# Substitutions in a minibinder against ribosomal protein bL21

The target is large ribosomal subunit protein bL21 from Bacteroidota.

Target sequence: MFAIVDIAGQQFKVKQNDSLFVHRLQGNPGDSVQPKVLMTSNGGSLNMNGSVQAEIMEHLQGDKVITFHKKRRKGYTKKIGHREALTKIRITSLA

Starting binder: QRLNTAEALREFREQARNFENNLRVIARVIRENRVSPEIMEAMRDAAMEMYLRVQEAFARLMRAMAEEQ

All structures and effects on binding described here are computational predictions, not measurements.

## M50A

Binder Met50, in helix 2, rests against target Gly44. Here M50A raises predicted binding, and the variant becomes the running best. Ala50 only grazes Gly44, but binder Asn18 gains hydrogen bonds to target Ser45 and the Gly44 backbone. The smaller side chain probably lets this target loop settle against helix 1.

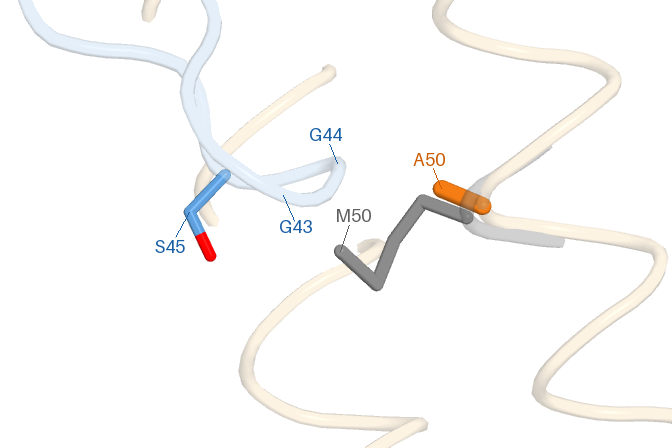
M50A, with the old side chain in gray, the new one in orange, and target Gly43, Gly44 and Ser45 in blue. Throughout, dashed lines are the polar contacts of just the one model drawn; only those that persist from model to model count as bonds in the text.

## N21D/N22E/R34N/S36P

In binder helix 1, Asn21 and Asn22 hydrogen-bond to the target backbone at Leu46, and Asn22 also at Gly44. Binder loop residues Arg34 and Ser36 bond through their backbones to target Gln11. Once these substitutions are in the sequence, expected affinity is much lower. No reliable binding pose emerges. Acidic side chains cannot donate hydrogen bonds as asparagine does, which may contribute, although no substitution is isolated.

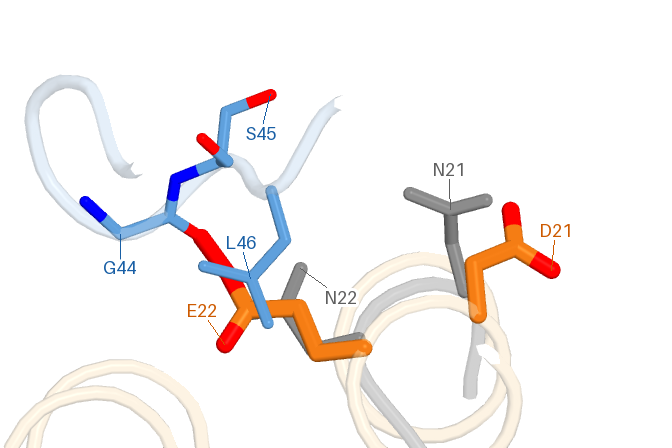
N22E and N21D beside target Gly44, Ser45 and Leu46.

## V29M/E32G/R34Q/V35M

In helix 1, Val29 contacts target Leu38 and Glu32 brushes target Met48. In the binder loop, Arg34 bonds to target Gln11 and Val35 lies near it. Computed binding strength for this variant is far below that of the running best. Met29 reaches target Ile4, Leu38 and Met39, but binder positions 34 and 36 lose their backbone bonds to Gln11. The added packing apparently cannot offset a loosened loop.

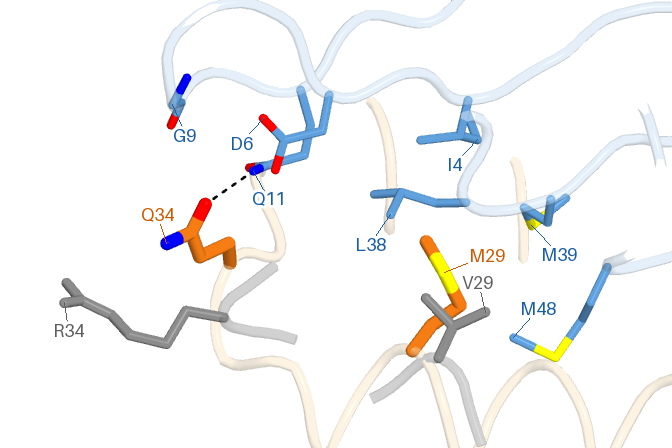
V29M and R34Q with target residues including Ile4, Gln11, Leu38 and Met39.

## S36A

Ser36, in the binder loop, hydrogen-bonds through its backbone to target Gln11. S36A is predicted to be roughly neutral for binding and is not kept. Alanine makes the same bond, suggesting that the serine hydroxyl is dispensable.

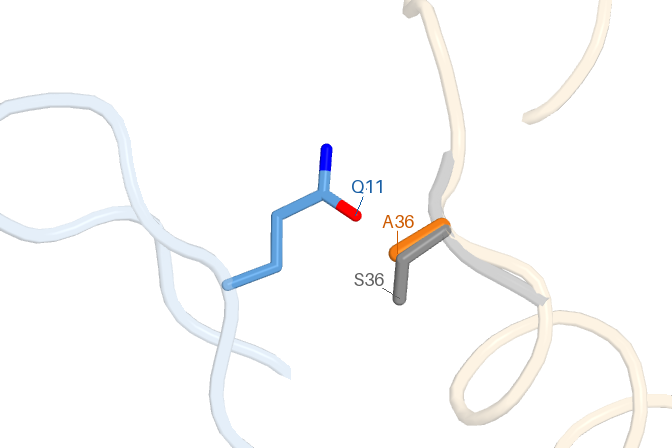
S36A beside target Gln11.

## A46Q

Binder Ala46, in helix 2, sits against target Leu46. Here A46Q lowers modelled binding. Gln46 adds hydrogen bonds to target Ser41 and the Gly44 backbone, but binder Asn18, Asn22 and Arg53 lose bonds to the same target loop. The longer side chain seems to disturb an existing network.

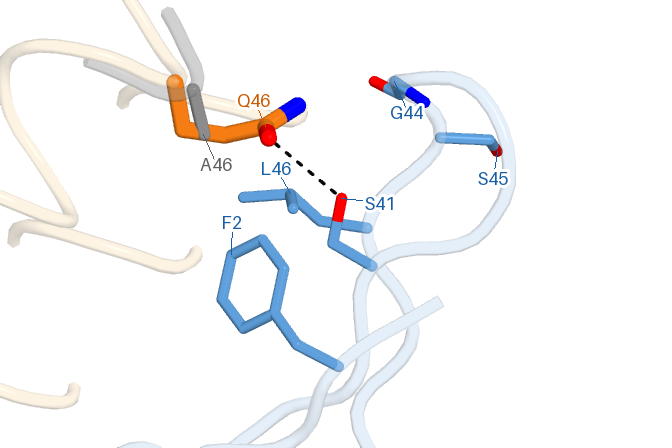
A46Q among target Phe2, Ser41, Gly44, Ser45 and Leu46.

## N22R/R34V/V35I/R53Q

Binder Asn22 bonds to the target backbone at Gly44 and Leu46, and Arg53 of helix 2 does so at Gly43. Binder Arg34 and Val35 adjoin target Gln11. With these substitutions in place, predicted affinity falls sharply. The binder has no dependable placement, possibly because hydrogen-bonding sites at both ends of the interface change together.

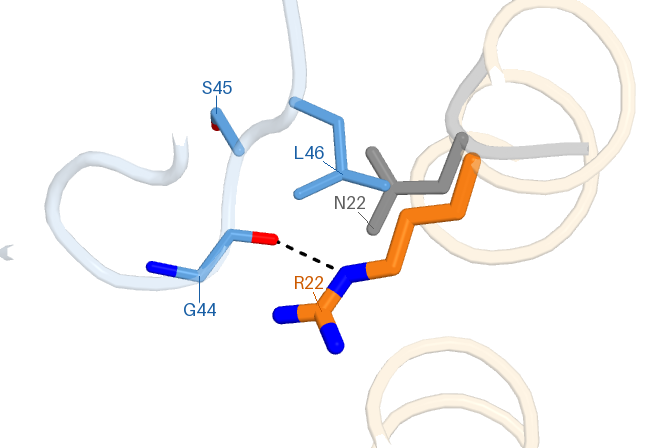
N22R beside target Gly44, Ser45 and Leu46.

## A42T

Binder Ala42, in helix 2, makes only marginal contact with target Ile4 and Lys13. Predicted binding for the A42T variant is stronger than for the running best, so the substitution is carried forward. Thr42 packs against target Phe2 and Lys13, and probably fills space over the strands that alanine leaves open.

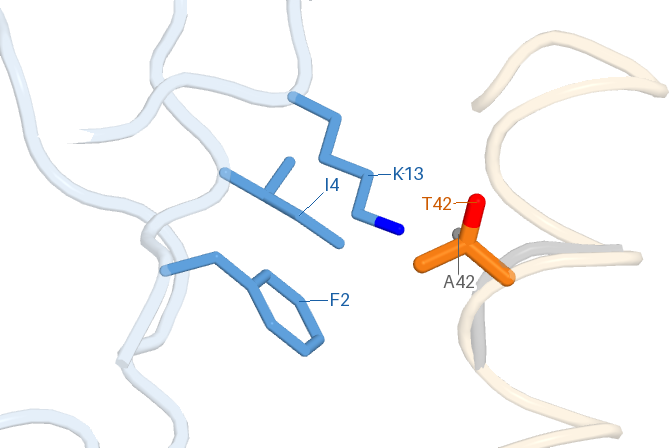
A42T with target Phe2, Ile4 and Lys13.

## V25A

Binder Val25, in helix 1, lies against target Leu46 and Met48. V25A is predicted to be highly detrimental to binding. Ala25 only skims target Met39 and Leu46, so it is likely too small to cover this hydrophobic patch.

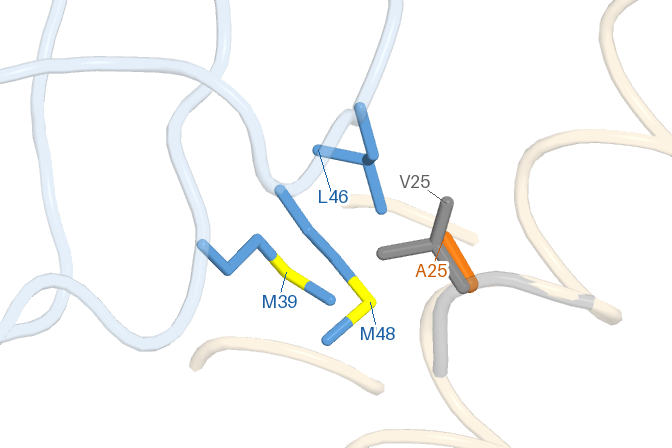
V25A with target Met39, Leu46 and Met48.

## R28W

Binder Arg28, in helix 1, leans on target Met48. Here R28W lowers computed binding. Trp28 also contacts Met48 and finds no new partner; the contacts do not explain the decline.

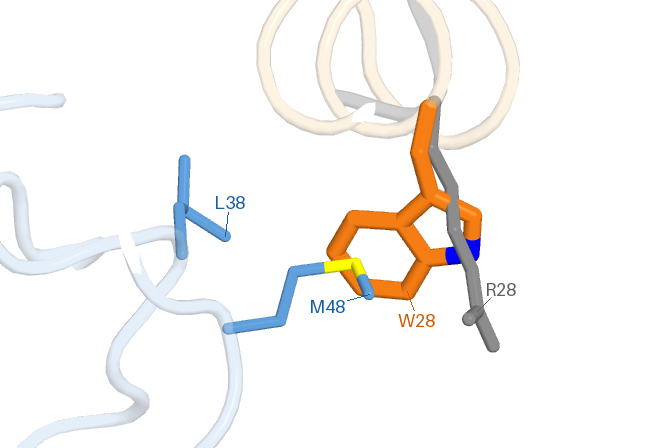
R28W near target Leu38 and Met48.

## V25I/R28V/N33I/R34K

Binder Val25 touches target Leu46 and shares target Met48 with binder Arg28. In the binder loop, Asn33 contacts target Leu38 and Arg34 bonds to target Gln11. Once these substitutions are made, expected affinity is lower. Ile25 additionally reaches target Met39 and Asn47, while Val28 and Ile33 keep their predecessors' partners. The backbone bonds from binder positions 34 and 36 to Gln11 again disappear, a plausible cause.

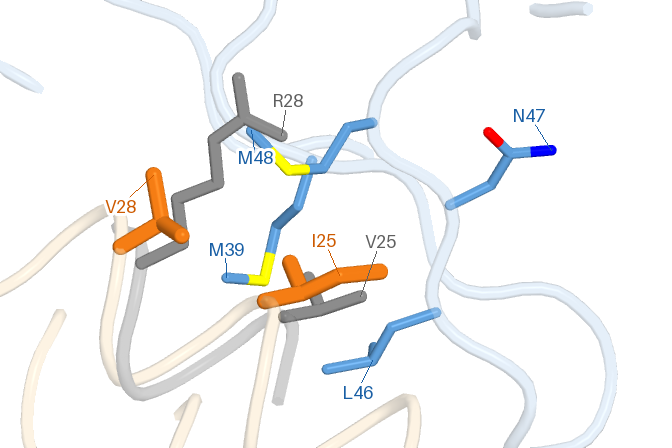
V25I and R28V with target Met39, Leu46, Asn47 and Met48.

## N22F/A27G/A47L/A66R

Binder Asn22 bonds to the backbone of target Gly44 and Leu46, whereas Ala27 in helix 1 and Ala47 and Ala66 in helix 2 make no lasting target contact. Modelled binding for this variant exceeds that of the running best, and all four substitutions are carried forward.

Phe22 spreads across target Met39, Ser41, Gly44, Ser45 and Leu46. Binder Asn18 trades its bond to target Ser45 for one to the Leu46 backbone, and binder Asn33 gains a bond to target Gln11. Binder Val25 and Ile26 leave Leu46, with Val25 now meeting Met39. The aromatic ring plausibly supplies broad packing while Asn18 takes over the backbone bonding. The other new residues stay off the interface, but their contribution cannot be excluded.

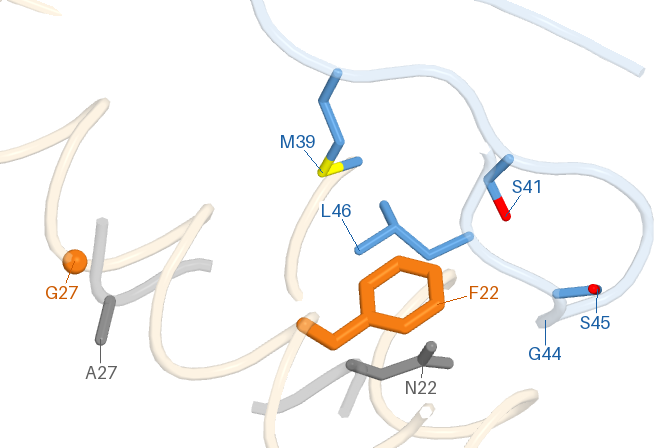
N22F and A27G with target Met39, Ser41, Gly44, Ser45 and Leu46.

## E49G

Binder Glu49, in helix 2, contacts target Gly43 and bonds to the Gly44 backbone. Applied to this binder, E49G is predicted to weaken binding severely. Gly49 has no stable target contact, binder Asn18 loses its bond to target Leu46, and binder Phe22 leaves target Met39 and Ser41. Glutamate may hold the target loop in place for its neighbors, and glycine may also loosen the helix.

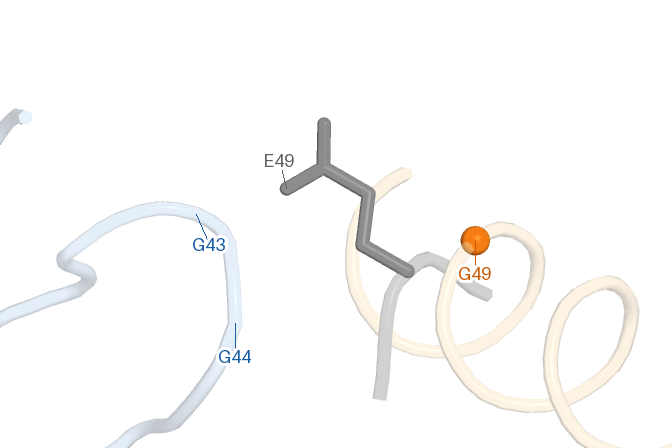
E49G beside target Gly43 and Gly44.

## N18A

Binder Asn18, in helix 1, bonds to the backbone of target Gly44 and Leu46. Here N18A greatly lowers predicted binding. Ala18 disengages from the target, and binder Phe22 loses target Ser41 and Ser45. The asparagine amide likely positions the loop against the aromatic ring.

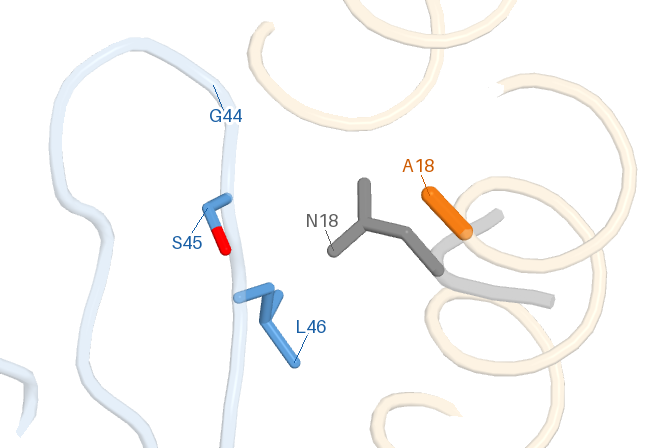
N18A beside target Gly44, Ser45 and Leu46.

## E49K

This substitution reverses the charge of binder Glu49, which engages target Gly43 and Gly44. With E49K in the sequence, computed affinity is much lower. Lys49 makes no persistent contact, and binder Thr42, Ala46 and Ala50 lose packing. Since lysine suits helices yet fares poorly like glycine, the missing glutamate contacts are the likelier shared cause.

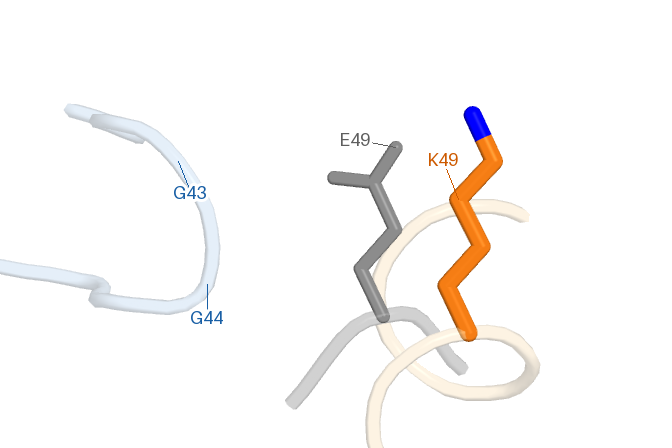
E49K beside target Gly43 and Gly44.

## N18I/F22W/M43V/A50S

Binder Asn18, Phe22 and Ala50 meet the target loop around Gly44, while Met43 of helix 2 covers target Ile4 and Met39. Predicted binding for this variant is far weaker than for the running best. The pose is too uncertain to assign contacts. Loss of the Asn18 amide is a likely contributor, given the N18A result.

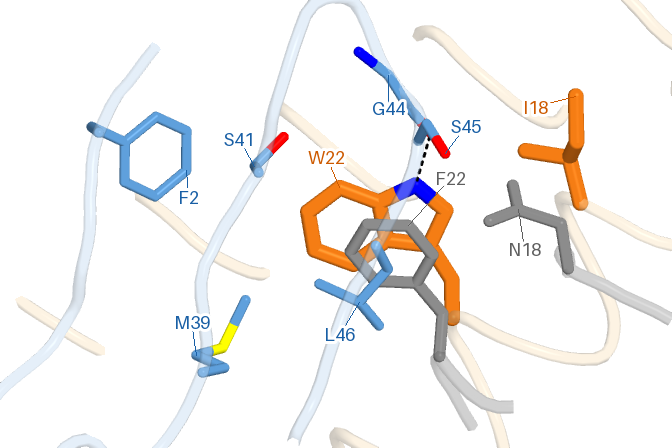
F22W and N18I with target residues including Met39, Ser41, Gly44 and Leu46.

## N21I/I26V/V35I/A46S

Binder Asn21 lightly touches target Leu46 and Met48, binder Ile26 brushes target Met39, and binder Val35 grazes target Gln11. Binder Ala46 now rests on target Phe2. Together, the substitutions are predicted to be strongly detrimental. Ile21 and Ile35 pack more firmly and Ser46 keeps Phe2, but binder Phe22 and Arg53 lose target Ser45, and binder Thr42 loses target Ile4. These losses, or a polar hydroxyl against Phe2, may outweigh the gains.

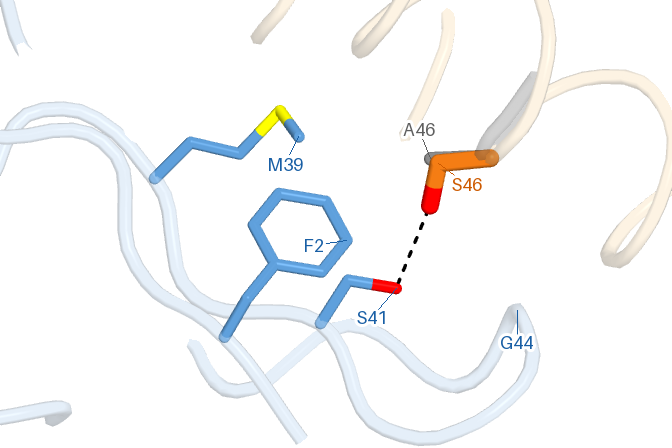
A46S among target Phe2, Met39, Ser41 and Gly44.

## V25I/N33L/T42S/E49I

Binder Val25 contacts target Met39 and Met48, and binder Thr42 contacts target Phe2, Ile4 and Lys13. Binder Asn33 and Glu49 bond to target Gln11 and Gly44, respectively. Here the combination sharply lowers modelled binding. No trustworthy pose results. Removing Glu49 could be sufficient, judging from the single substitutions there.

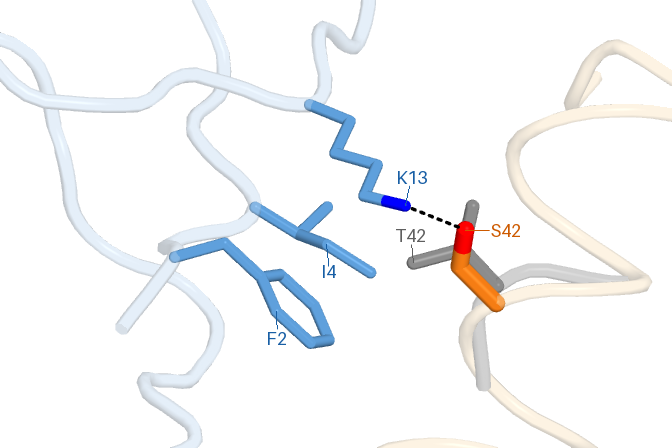
T42S with target Phe2, Ile4 and Lys13.

## R24V

Binder Arg24, in helix 1, just reaches target Met48. Once R24V is in the sequence, expected affinity is about unchanged, and the substitution is not kept. Val24 stays clear of the target, consistent with a peripheral position.

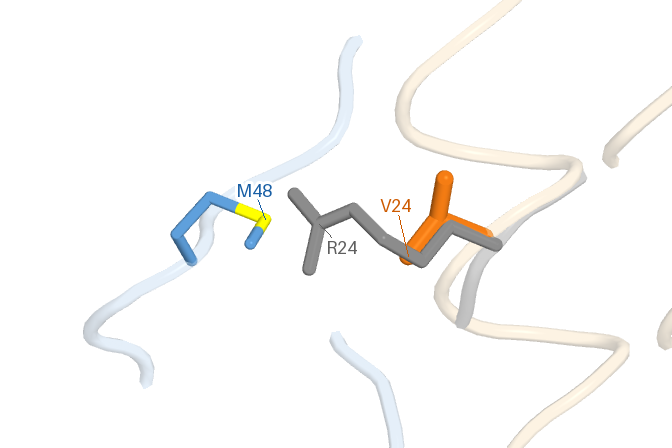
R24V near target Met48.

## The final design and what the target favors

The best design carries N22F/A27G/A42T/A47L/M50A/A66R. It is predicted to bind far better than the starting binder, with a confidently modelled interface.

Final binder: QRLNTAEALREFREQARNFENFLRVIGRVIRENRVSPEIMETMRDALMEAYLRVQEAFARLMRAMREEQ

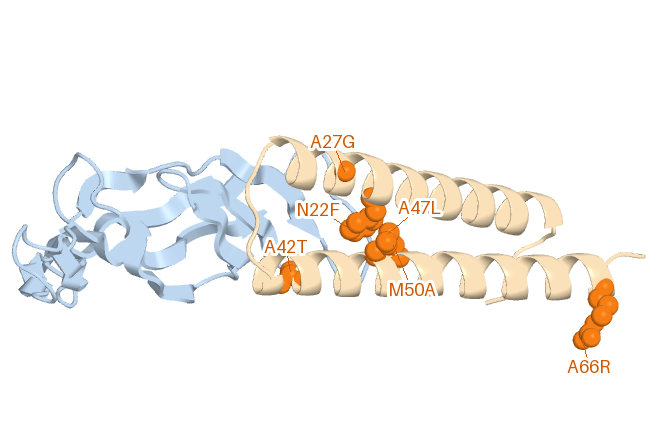
The final complex, with the target in pale blue, the binder in pale orange, and side chains that differ from the start as orange spheres.

The predictions favor a binder that holds the backbone of the target's Gly43 to Leu46 loop with polar side chains: Asn18, Glu49 and Arg53, the first two supported by single substitutions. Beside these, they favor an aromatic Phe22, tested only in combination, and small alanines at binder positions 46 and 50.

Across the target strands and Met48, the favored packing comes from hydrophobic binder residues Val25, Val29, Ile39 and Met43, together with the modest bulk of Thr42. Hydrogen bonding from the binder loop to target Gln11, supplied by Asn33 in the final design, also appears worth preserving.

The predictions disfavor removing the polar groups of binder Asn18 or Glu49, shrinking Val25, and placing long side chains at 46 or 50 or tryptophan at 28. Added contacts are not expected to help when they leave the target loop or Gln11 less securely held.